# Designing a minibinder for a HicB-like antitoxin domain

A phenylalanine on one of the target's helices offers its flat, nonpolar ring to a binder, in a site that also includes a leucine-rich stretch near the N-terminus and several charged side chains. The target is a HicB-like antitoxin of toxin-antitoxin system domain-containing protein from Planctomycetota, possibly just one domain of it.

Target sequence: MQSKDLTKILKEDVLRKAEKIVAGYKITIEPNQRFSFVGSAVEFPTVLGRGKTQEECLKDTQEALKVAAATMLHFGGNPPKPAPAQSRTEQVNVRVTSAEKDLMTKAAKSLGFRGVGDFIRNTIMECVKSITGA

Starting design, a 93-residue minibinder: SEEKKRVNRIYYNLFYLPLRMVDDEKVEKLEKFIDSDIDIINNDEFRDFVSDVIRESGSSRFKPFLDKDGKLLDLKSPEFYEKAKEFYARRPQ

Folding the sequences together gives this model.
């Protein structure tokens, strides 16, 4: 009988499955005042990588994504599928109160998003996917 | 070792969120624990640090990882495992 020990969930087969999934993620690396570089993927917005060079940041982000995906797989979940390679050229504008903006900004930070825009997009698209089956 | 660093990453991914709610400087301190080959599983300083951060963050999402005394659950315990399972079951990515 397998013990419930979080330190032992990263089996080779789970890591291999995770690696295949996250290999399709597009990683964005951006300058950052504190970490020199931060890395992210739109598919997995709560995961953040970092490094003092772009190369170190890329490696850290890839490892962070793989471990996060493997953890989800272990618990019977499904990591996000790779998004289509499309640039974001469109804009939707809404007005919010100062209080709403503050709440959204705080929620984005607590959930690991890089900013409120990423939080809004991810949250709304998850809702859209549940409605449309896409 | 590579395997140990991956295990540490499980916890870094989990605790990064409440650390960001407090401030980014504490994220750097977490990174010193996680990126090094330090045994975070049995490290009281790490456990106390994360306990304080979770309490300071005020996040109801992370409070279940604290015991009744406000101390972070044993990282290898079945109780911690169940809280992690619940954490990953609640939120879409």
């Amino acid at each position: 009988m397998q013990s419930k020990d979080l330190t032992k969930i990263l089996k080779e087969d789970v890591l291999r499955k995770a690696e295949k999934i996250v290999a399709g993620y597009k990683i964005t690396i951006e300058p950052n005042q504190r970490f020199s570089f931060v890395g992210s993927a739109v598919e997995f917005p709560t995961v953040l990588g970092r490094g003092k060079t772009q190369e170190e940041c890329l490696k850290d982000t890839q490892e962070a994504l793989k471990v996060a995906a493997a953890t989800m797989l272990h618990f019977g979940g499904n990591p996000p599928k790779p998004a289509p390679a499309q640039s974001r050229t469109e804009q939707v504008n809404v007005r919010v109160t100062s209080a709403e903006k503050d709440l959204m900004t705080k929620a984005a930070k607590s959930l690991g998003f890089r900013g409120v825009g990423d939080f809004i997009r991810n949250t709304i698209m998850e809702c859209v996917k549940s409605i449309t089956g896409a | 070792s590579e395997e140990k660093k991956r295990v540490n990453r499980i916890y870094y991914n989990l605790f990064y969120l409440p650390l960001r709610m407090v401030d980014d400087e504490k994220v750097e301190k977490l990174e010193k624990f996680i990126d090094s080959d330090i045994d975070i599983i049995n490290n009281d300083e790490f456990r106390d640090f994360v306990s304080d951060v979770i309490r300071e963050s005020g996040s109801s999402r992370f409070k279940p990882f604290l015991d009744k005394d406000g101390k972070l659950l044993d990282l290898k315990s079945p109780e911690f495992y169940e809280k992690a399972k619940e954490f990953y079951a609640r939120r879409p990515q």

All structures and binding changes here come from computational prediction, and none from laboratory measurement. Every substitution is in the binder, and each mutant is made from the running best and compared with it.

## F80S

Q: What does serine do in place of Phe80 in helix 4?

A: F80S ranks lower. The phenylalanine packs against target Leu6, which serine only grazes. A small polar side chain probably leaves that leucine poorly covered.

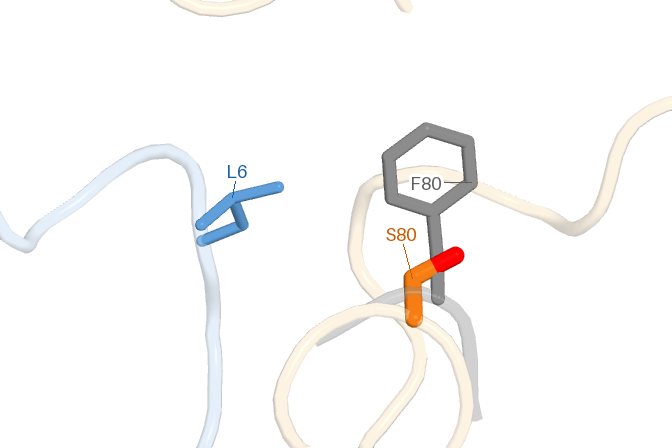
F80S beside target Leu6, with the old side chain gray, the new one orange and target residues blue. These views use one predicted model apiece and draw its polar contacts as dashes; some don't hold up in repeat predictions, and the text doesn't count them.

## E31D and Y81V

Q: What follows from shortening Glu31 in helix 2 and Tyr81 in helix 4?

A: E31D with Y81V ranks far lower. Glu31 originally lies against target Phe35 and Arg50, forming a salt bridge with the latter. Tyr81 touches target Lys4, Asp5, Leu6, His74 and Phe75, and hydrogen-bonds to His74. The mutant cannot be placed reliably, and this pair alone cannot show which substitution matters.

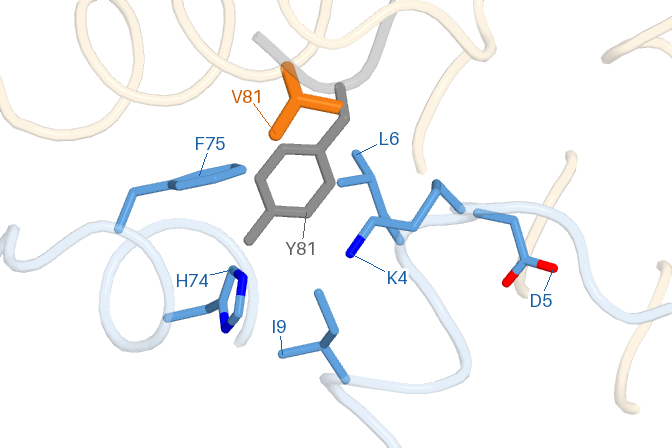
Y81V with target Lys4, Asp5, Leu6, Ile9, His74 and Phe75.

## Y81V

Q: How does valine at position 81 fare alone?

A: Y81V is strongly disfavored by the calculation, again with no dependable binding mode, so it suffices to explain the previous result. Valine presumably cannot span the target's N-terminal stretch and its His74, and it has no hydroxyl for hydrogen bonding.

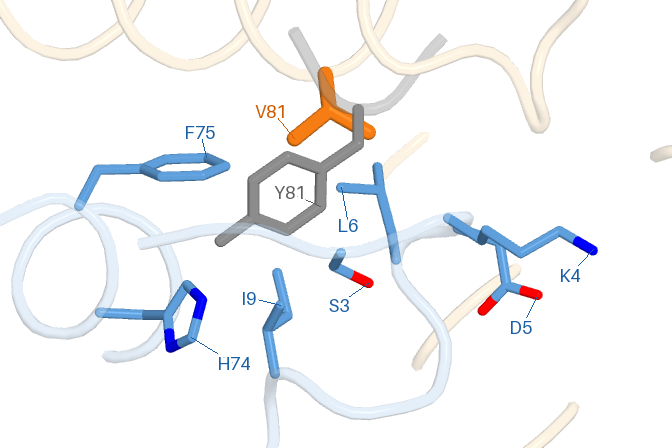
Y81V among target residues including Lys4, Leu6, His74 and Phe75.

## E31A and I41Q

Q: What about alanine at position 31 together with glutamine at loop position 41?

A: E31A with I41Q is predicted to destabilize the complex. Alanine still touches target Phe35 and Arg50 but cannot form the salt bridge. Glutamine meets target Thr7, as isoleucine does. The lost charge pair is a plausible cause, though the more polar residue at 41 may contribute.

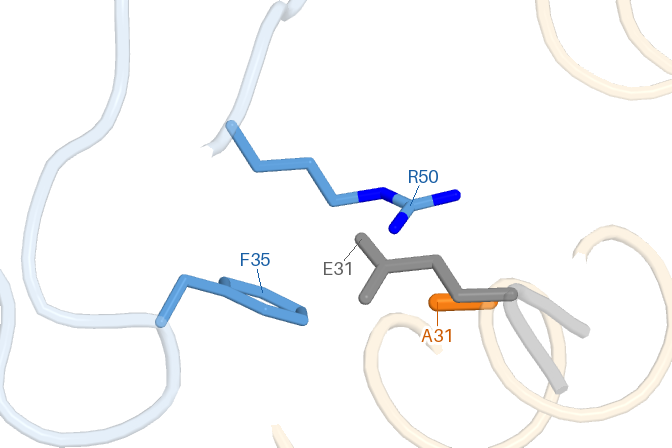
E31A next to target Phe35 and Arg50.

## K76E

Q: What happens when loop residue Lys76 has its charge reversed?

A: K76E ranks much lower. Lysine rests on target Asp5 and Thr7, whereas glutamate leaves both and makes a backbone hydrogen bond to target Ser3. An acid is probably a poor neighbor for Asp5.

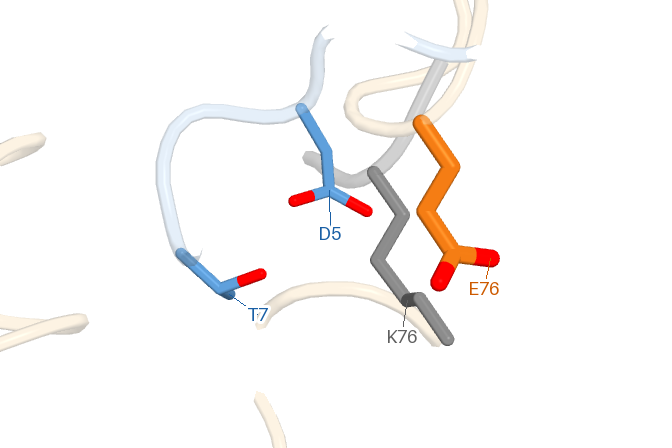
K76E near target Asp5 and Thr7.

## Y16L and R20Q

Q: How do leucine at 16 and glutamine at 20, both in helix 1, compare?

A: Y16L with R20Q is predicted to stabilize the complex, and this mutant becomes the running best. Tyr16 packs on target Leu48, while leucine has no consistent partner in this model. Arg20 only brushes target Leu48, Lys109, Gly112 and Phe113, whereas glutamine settles against target Phe35. Binder Asp24 also gains a salt bridge to target Arg34.

Removing a positive charge may ease the approach to this partly basic surface, but neither substitution is tested alone.

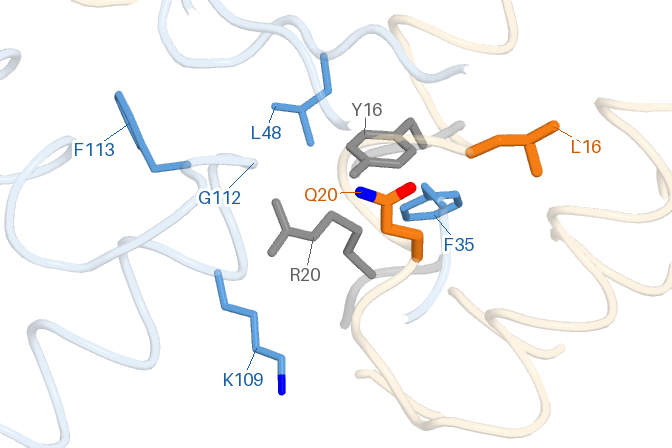
R20Q and Y16L with target Phe35, Leu48, Lys109, Gly112 and Phe113.

## A84I

Q: What does a larger hydrophobic residue do at Ala84 in helix 4?

A: A84I is predicted to be very harmful. Alanine touches both Leu6 and Phe75 of the target, and isoleucine keeps only Phe75. The binder shifts, and its Arg9 loses target Ala64 and Val67. The space seems too tight for a branched side chain.

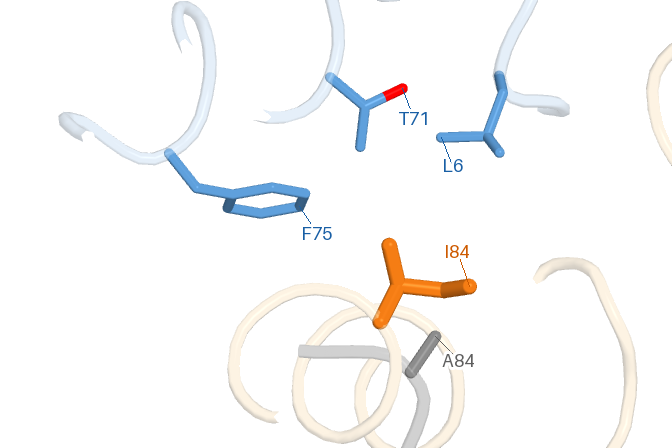
A84I with target Leu6, Thr71 and Phe75.

## R6K

Q: Can lysine stand in for Arg6 in helix 1?

A: R6K is disfavored by the calculation. Arginine packs against target Leu15, while lysine merely skims target Leu10 and Glu63. Since the charge is unchanged, arginine's reach and broad, flat tip are probably what count.

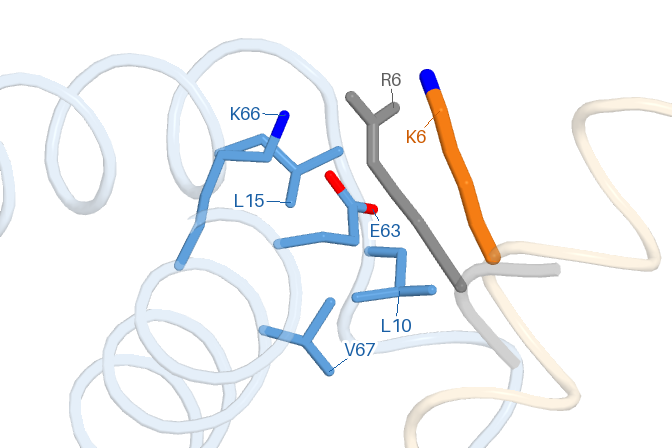
R6K with target Leu10, Leu15, Glu63, Lys66 and Val67.

## V27I

Q: What does one extra carbon do at Val27 in helix 2?

A: V27I ranks far lower. Valine contacts target Arg34 and Phe35, and isoleucine retains only Phe35. A snug fit may be disturbed, but the modest contact changes do not explain so large a drop.

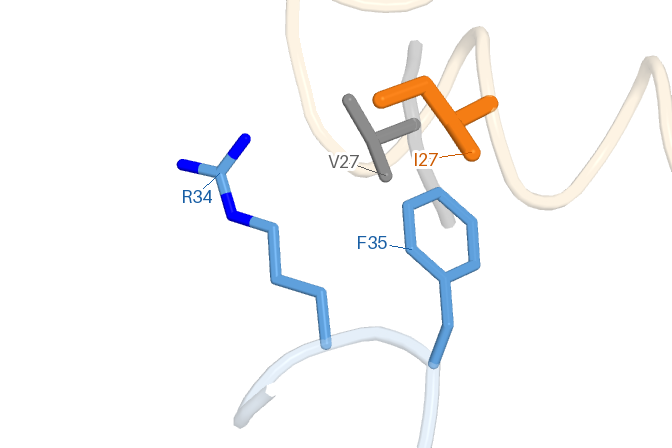
V27I beside target Arg34 and Phe35.

## A84E

Q: How does glutamate fare at position 84?

A: A84E is predicted to destabilize the complex greatly. Like isoleucine, it keeps target Phe75, loses target Leu6 and shifts the binder, whose Ile10 also loses Leu6. Similar results from a nonpolar and a charged residue suggest that size is the main problem.

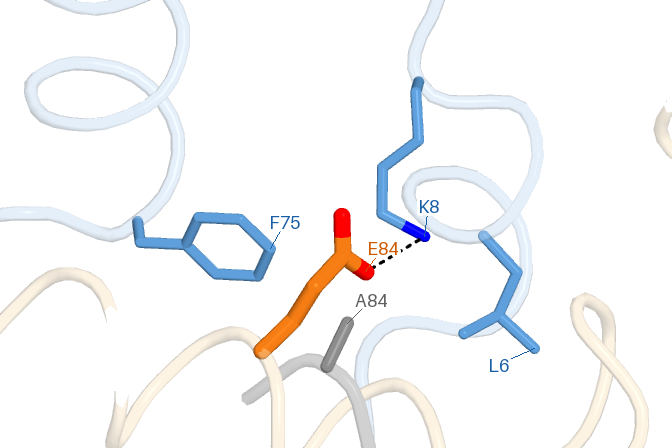
A84E with target Leu6, Lys8 and Phe75.

## E31K and L75E

Q: What comes of lysine at position 31 plus glutamate at loop position 75?

A: E31K with L75E ranks much lower, and its placement on the target is uncertain. In the running best, Glu31 packs on target Phe35, and binder Leu75 lightly touches target Leu6. Lysine could be repelled by the target's nearby arginines, and glutamate could upset the binder's own packing. The effects cannot be separated.

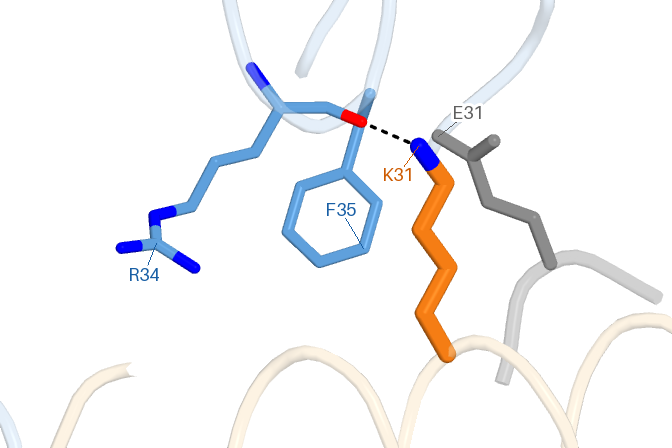
E31K near target Arg34 and Phe35.

## K76D and P78I

Q: What if Lys76 becomes aspartate and Pro78, in helix 4, becomes isoleucine?

A: K76D with P78I is heavily disfavored by the calculation, which finds no convincing arrangement. Beforehand, Lys76 lies on target Asp5 and Thr7, and Pro78 on target Lys4. The result echoes K76E, with another acid near Asp5, although losing the rigid proline may also matter.

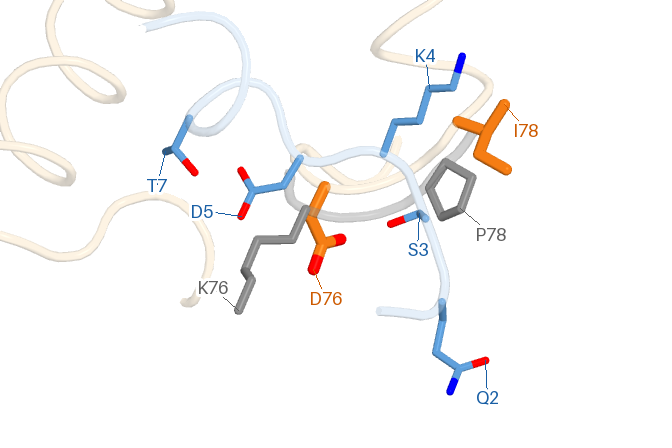
K76D and P78I along target Gln2, Ser3, Lys4, Asp5 and Thr7.

## Y81I

Q: What does isoleucine do in place of Tyr81?

A: Y81I is predicted to be very harmful and, like valine, yields no trustworthy placement. Hydrophobicity alone appears not to replace tyrosine's long ring and its hydrogen bond to target His74, though these mutants cannot tell which feature matters more.

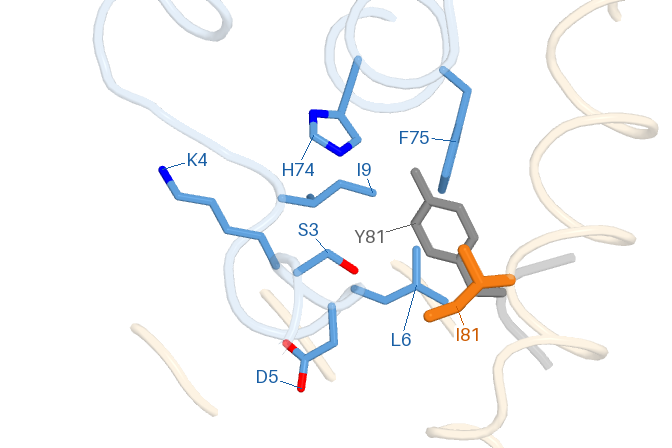
Y81I among target residues including Lys4, Leu6, His74 and Phe75.

## A89L

Q: What does leucine do at Ala89, toward the end of helix 4?

A: A89L is predicted to be helpful and is carried into the running best. Alanine makes no lasting target contact, while leucine reaches target Phe75, joining binder Tyr81, Ala84, Lys85 and Tyr88 around it. Binder Leu17 also picks up target Gly112. There seems to be room here to bury more of the aromatic ring.

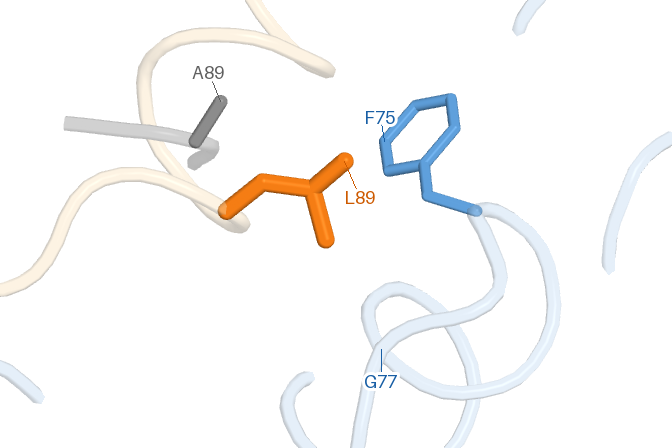
A89L beside target Phe75 and Gly77.

## E25D and P92M

Q: How do aspartate at 25 in helix 2 and methionine at 92 in the tail compare?

A: E25D with P92M is predicted to be harmless, ranking about the same, and is not kept. Neither acid at 25 holds a target contact. Pro92 touches target Phe113, while methionine has no steady partner, which suggests that this tail contact contributes little.

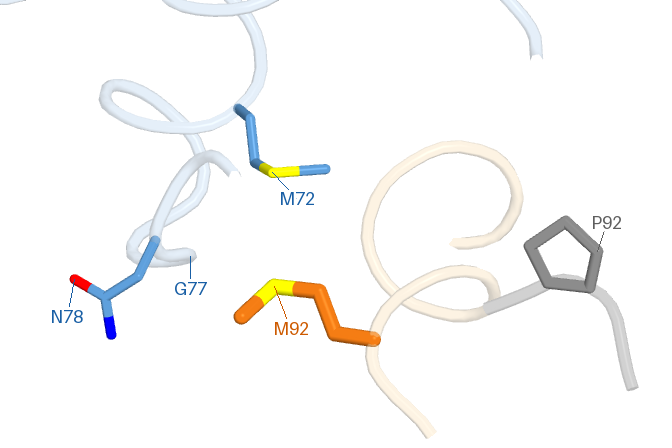
P92M with target Met72, Gly77 and Asn78, with the old binder laid onto the new pose.

## L16K

Q: What happens with lysine at position 16?

A: L16K ranks lower. In the current running best, Leu16 packs on target Phe35. Lysine lies on target Leu48 instead, as the original tyrosine does, and binder Leu19 and Val22 lose their backbone hydrogen bonds to target Arg34. A compact, uncharged side chain may better let this region close around Arg34 and Phe35.

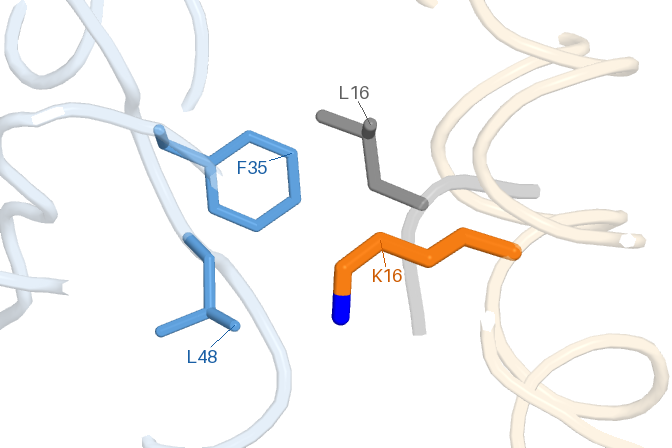
L16K with target Phe35 and Leu48.

## L17R and I34L

Q: What results from arginine at 17 in helix 1 with leucine at 34 in helix 2?

A: L17R with I34L is predicted to destabilize the complex severely. Leu17 sits against target Thr46, Leu48 and Gly112, while arginine instead touches target Ala64 and forms a salt bridge with target Asp60. Binder Ile34 packs on target Arg50, a contact that leucine loses. The new charge pair apparently cannot repay the lost packing, but either substitution could be responsible.

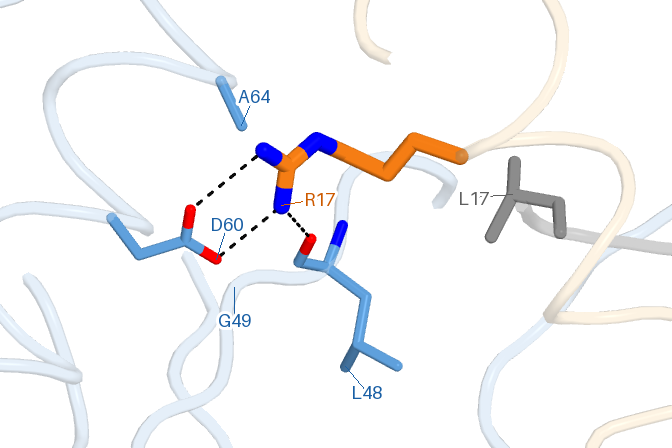
L17R with target Leu48, Gly49, Asp60 and Ala64, with the old binder laid onto the new pose.

## The final design

The best design overall carries Y16L, R20Q and A89L. It ranks higher than the start, and its interface is predicted with confidence.

Final sequence: SEEKKRVNRIYYNLFLLPLQMVDDEKVEKLEKFIDSDIDIINNDEFRDFVSDVIRESGSSRFKPFLDKDGKLLDLKSPEFYEKAKEFYLRRPQ

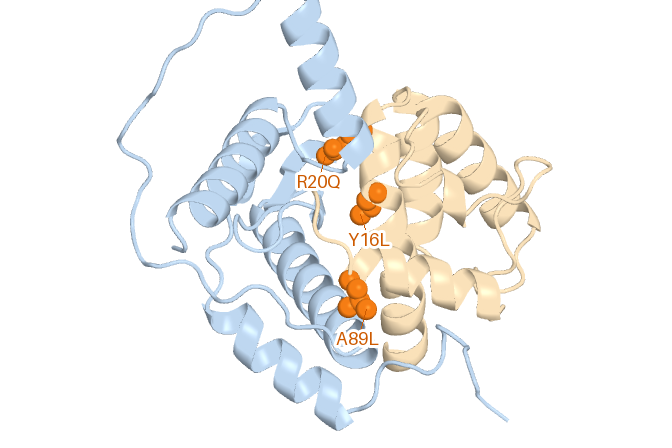
The final complex, with the target pale blue, the binder pale orange and the side chains that differ from the start as orange spheres.

## What this target wants from a binder

Around target Leu6, His74 and Phe75, the predictions favor a closely fitted helix 4: phenylalanine at binder position 80, tyrosine at 81, a small alanine at 84 and leucine at 89. Beside target Asp5, they prefer lysine at 76 to an acid, and near target Leu15, arginine at 6 to lysine.

Around target Arg34, Phe35, Leu48 and Arg50, they favor leucine at 16 paired with glutamine at 20, and valine at 27. Leu17, Glu31 and Ile34 also look worth keeping, though they are only changed in pairs.

The calculations argue against shrinking the aromatics at 80 and 81, enlarging 27 or 84, and placing lysine at 16. Even a conservative substitution can be predicted to cost a great deal where the binder already fits closely.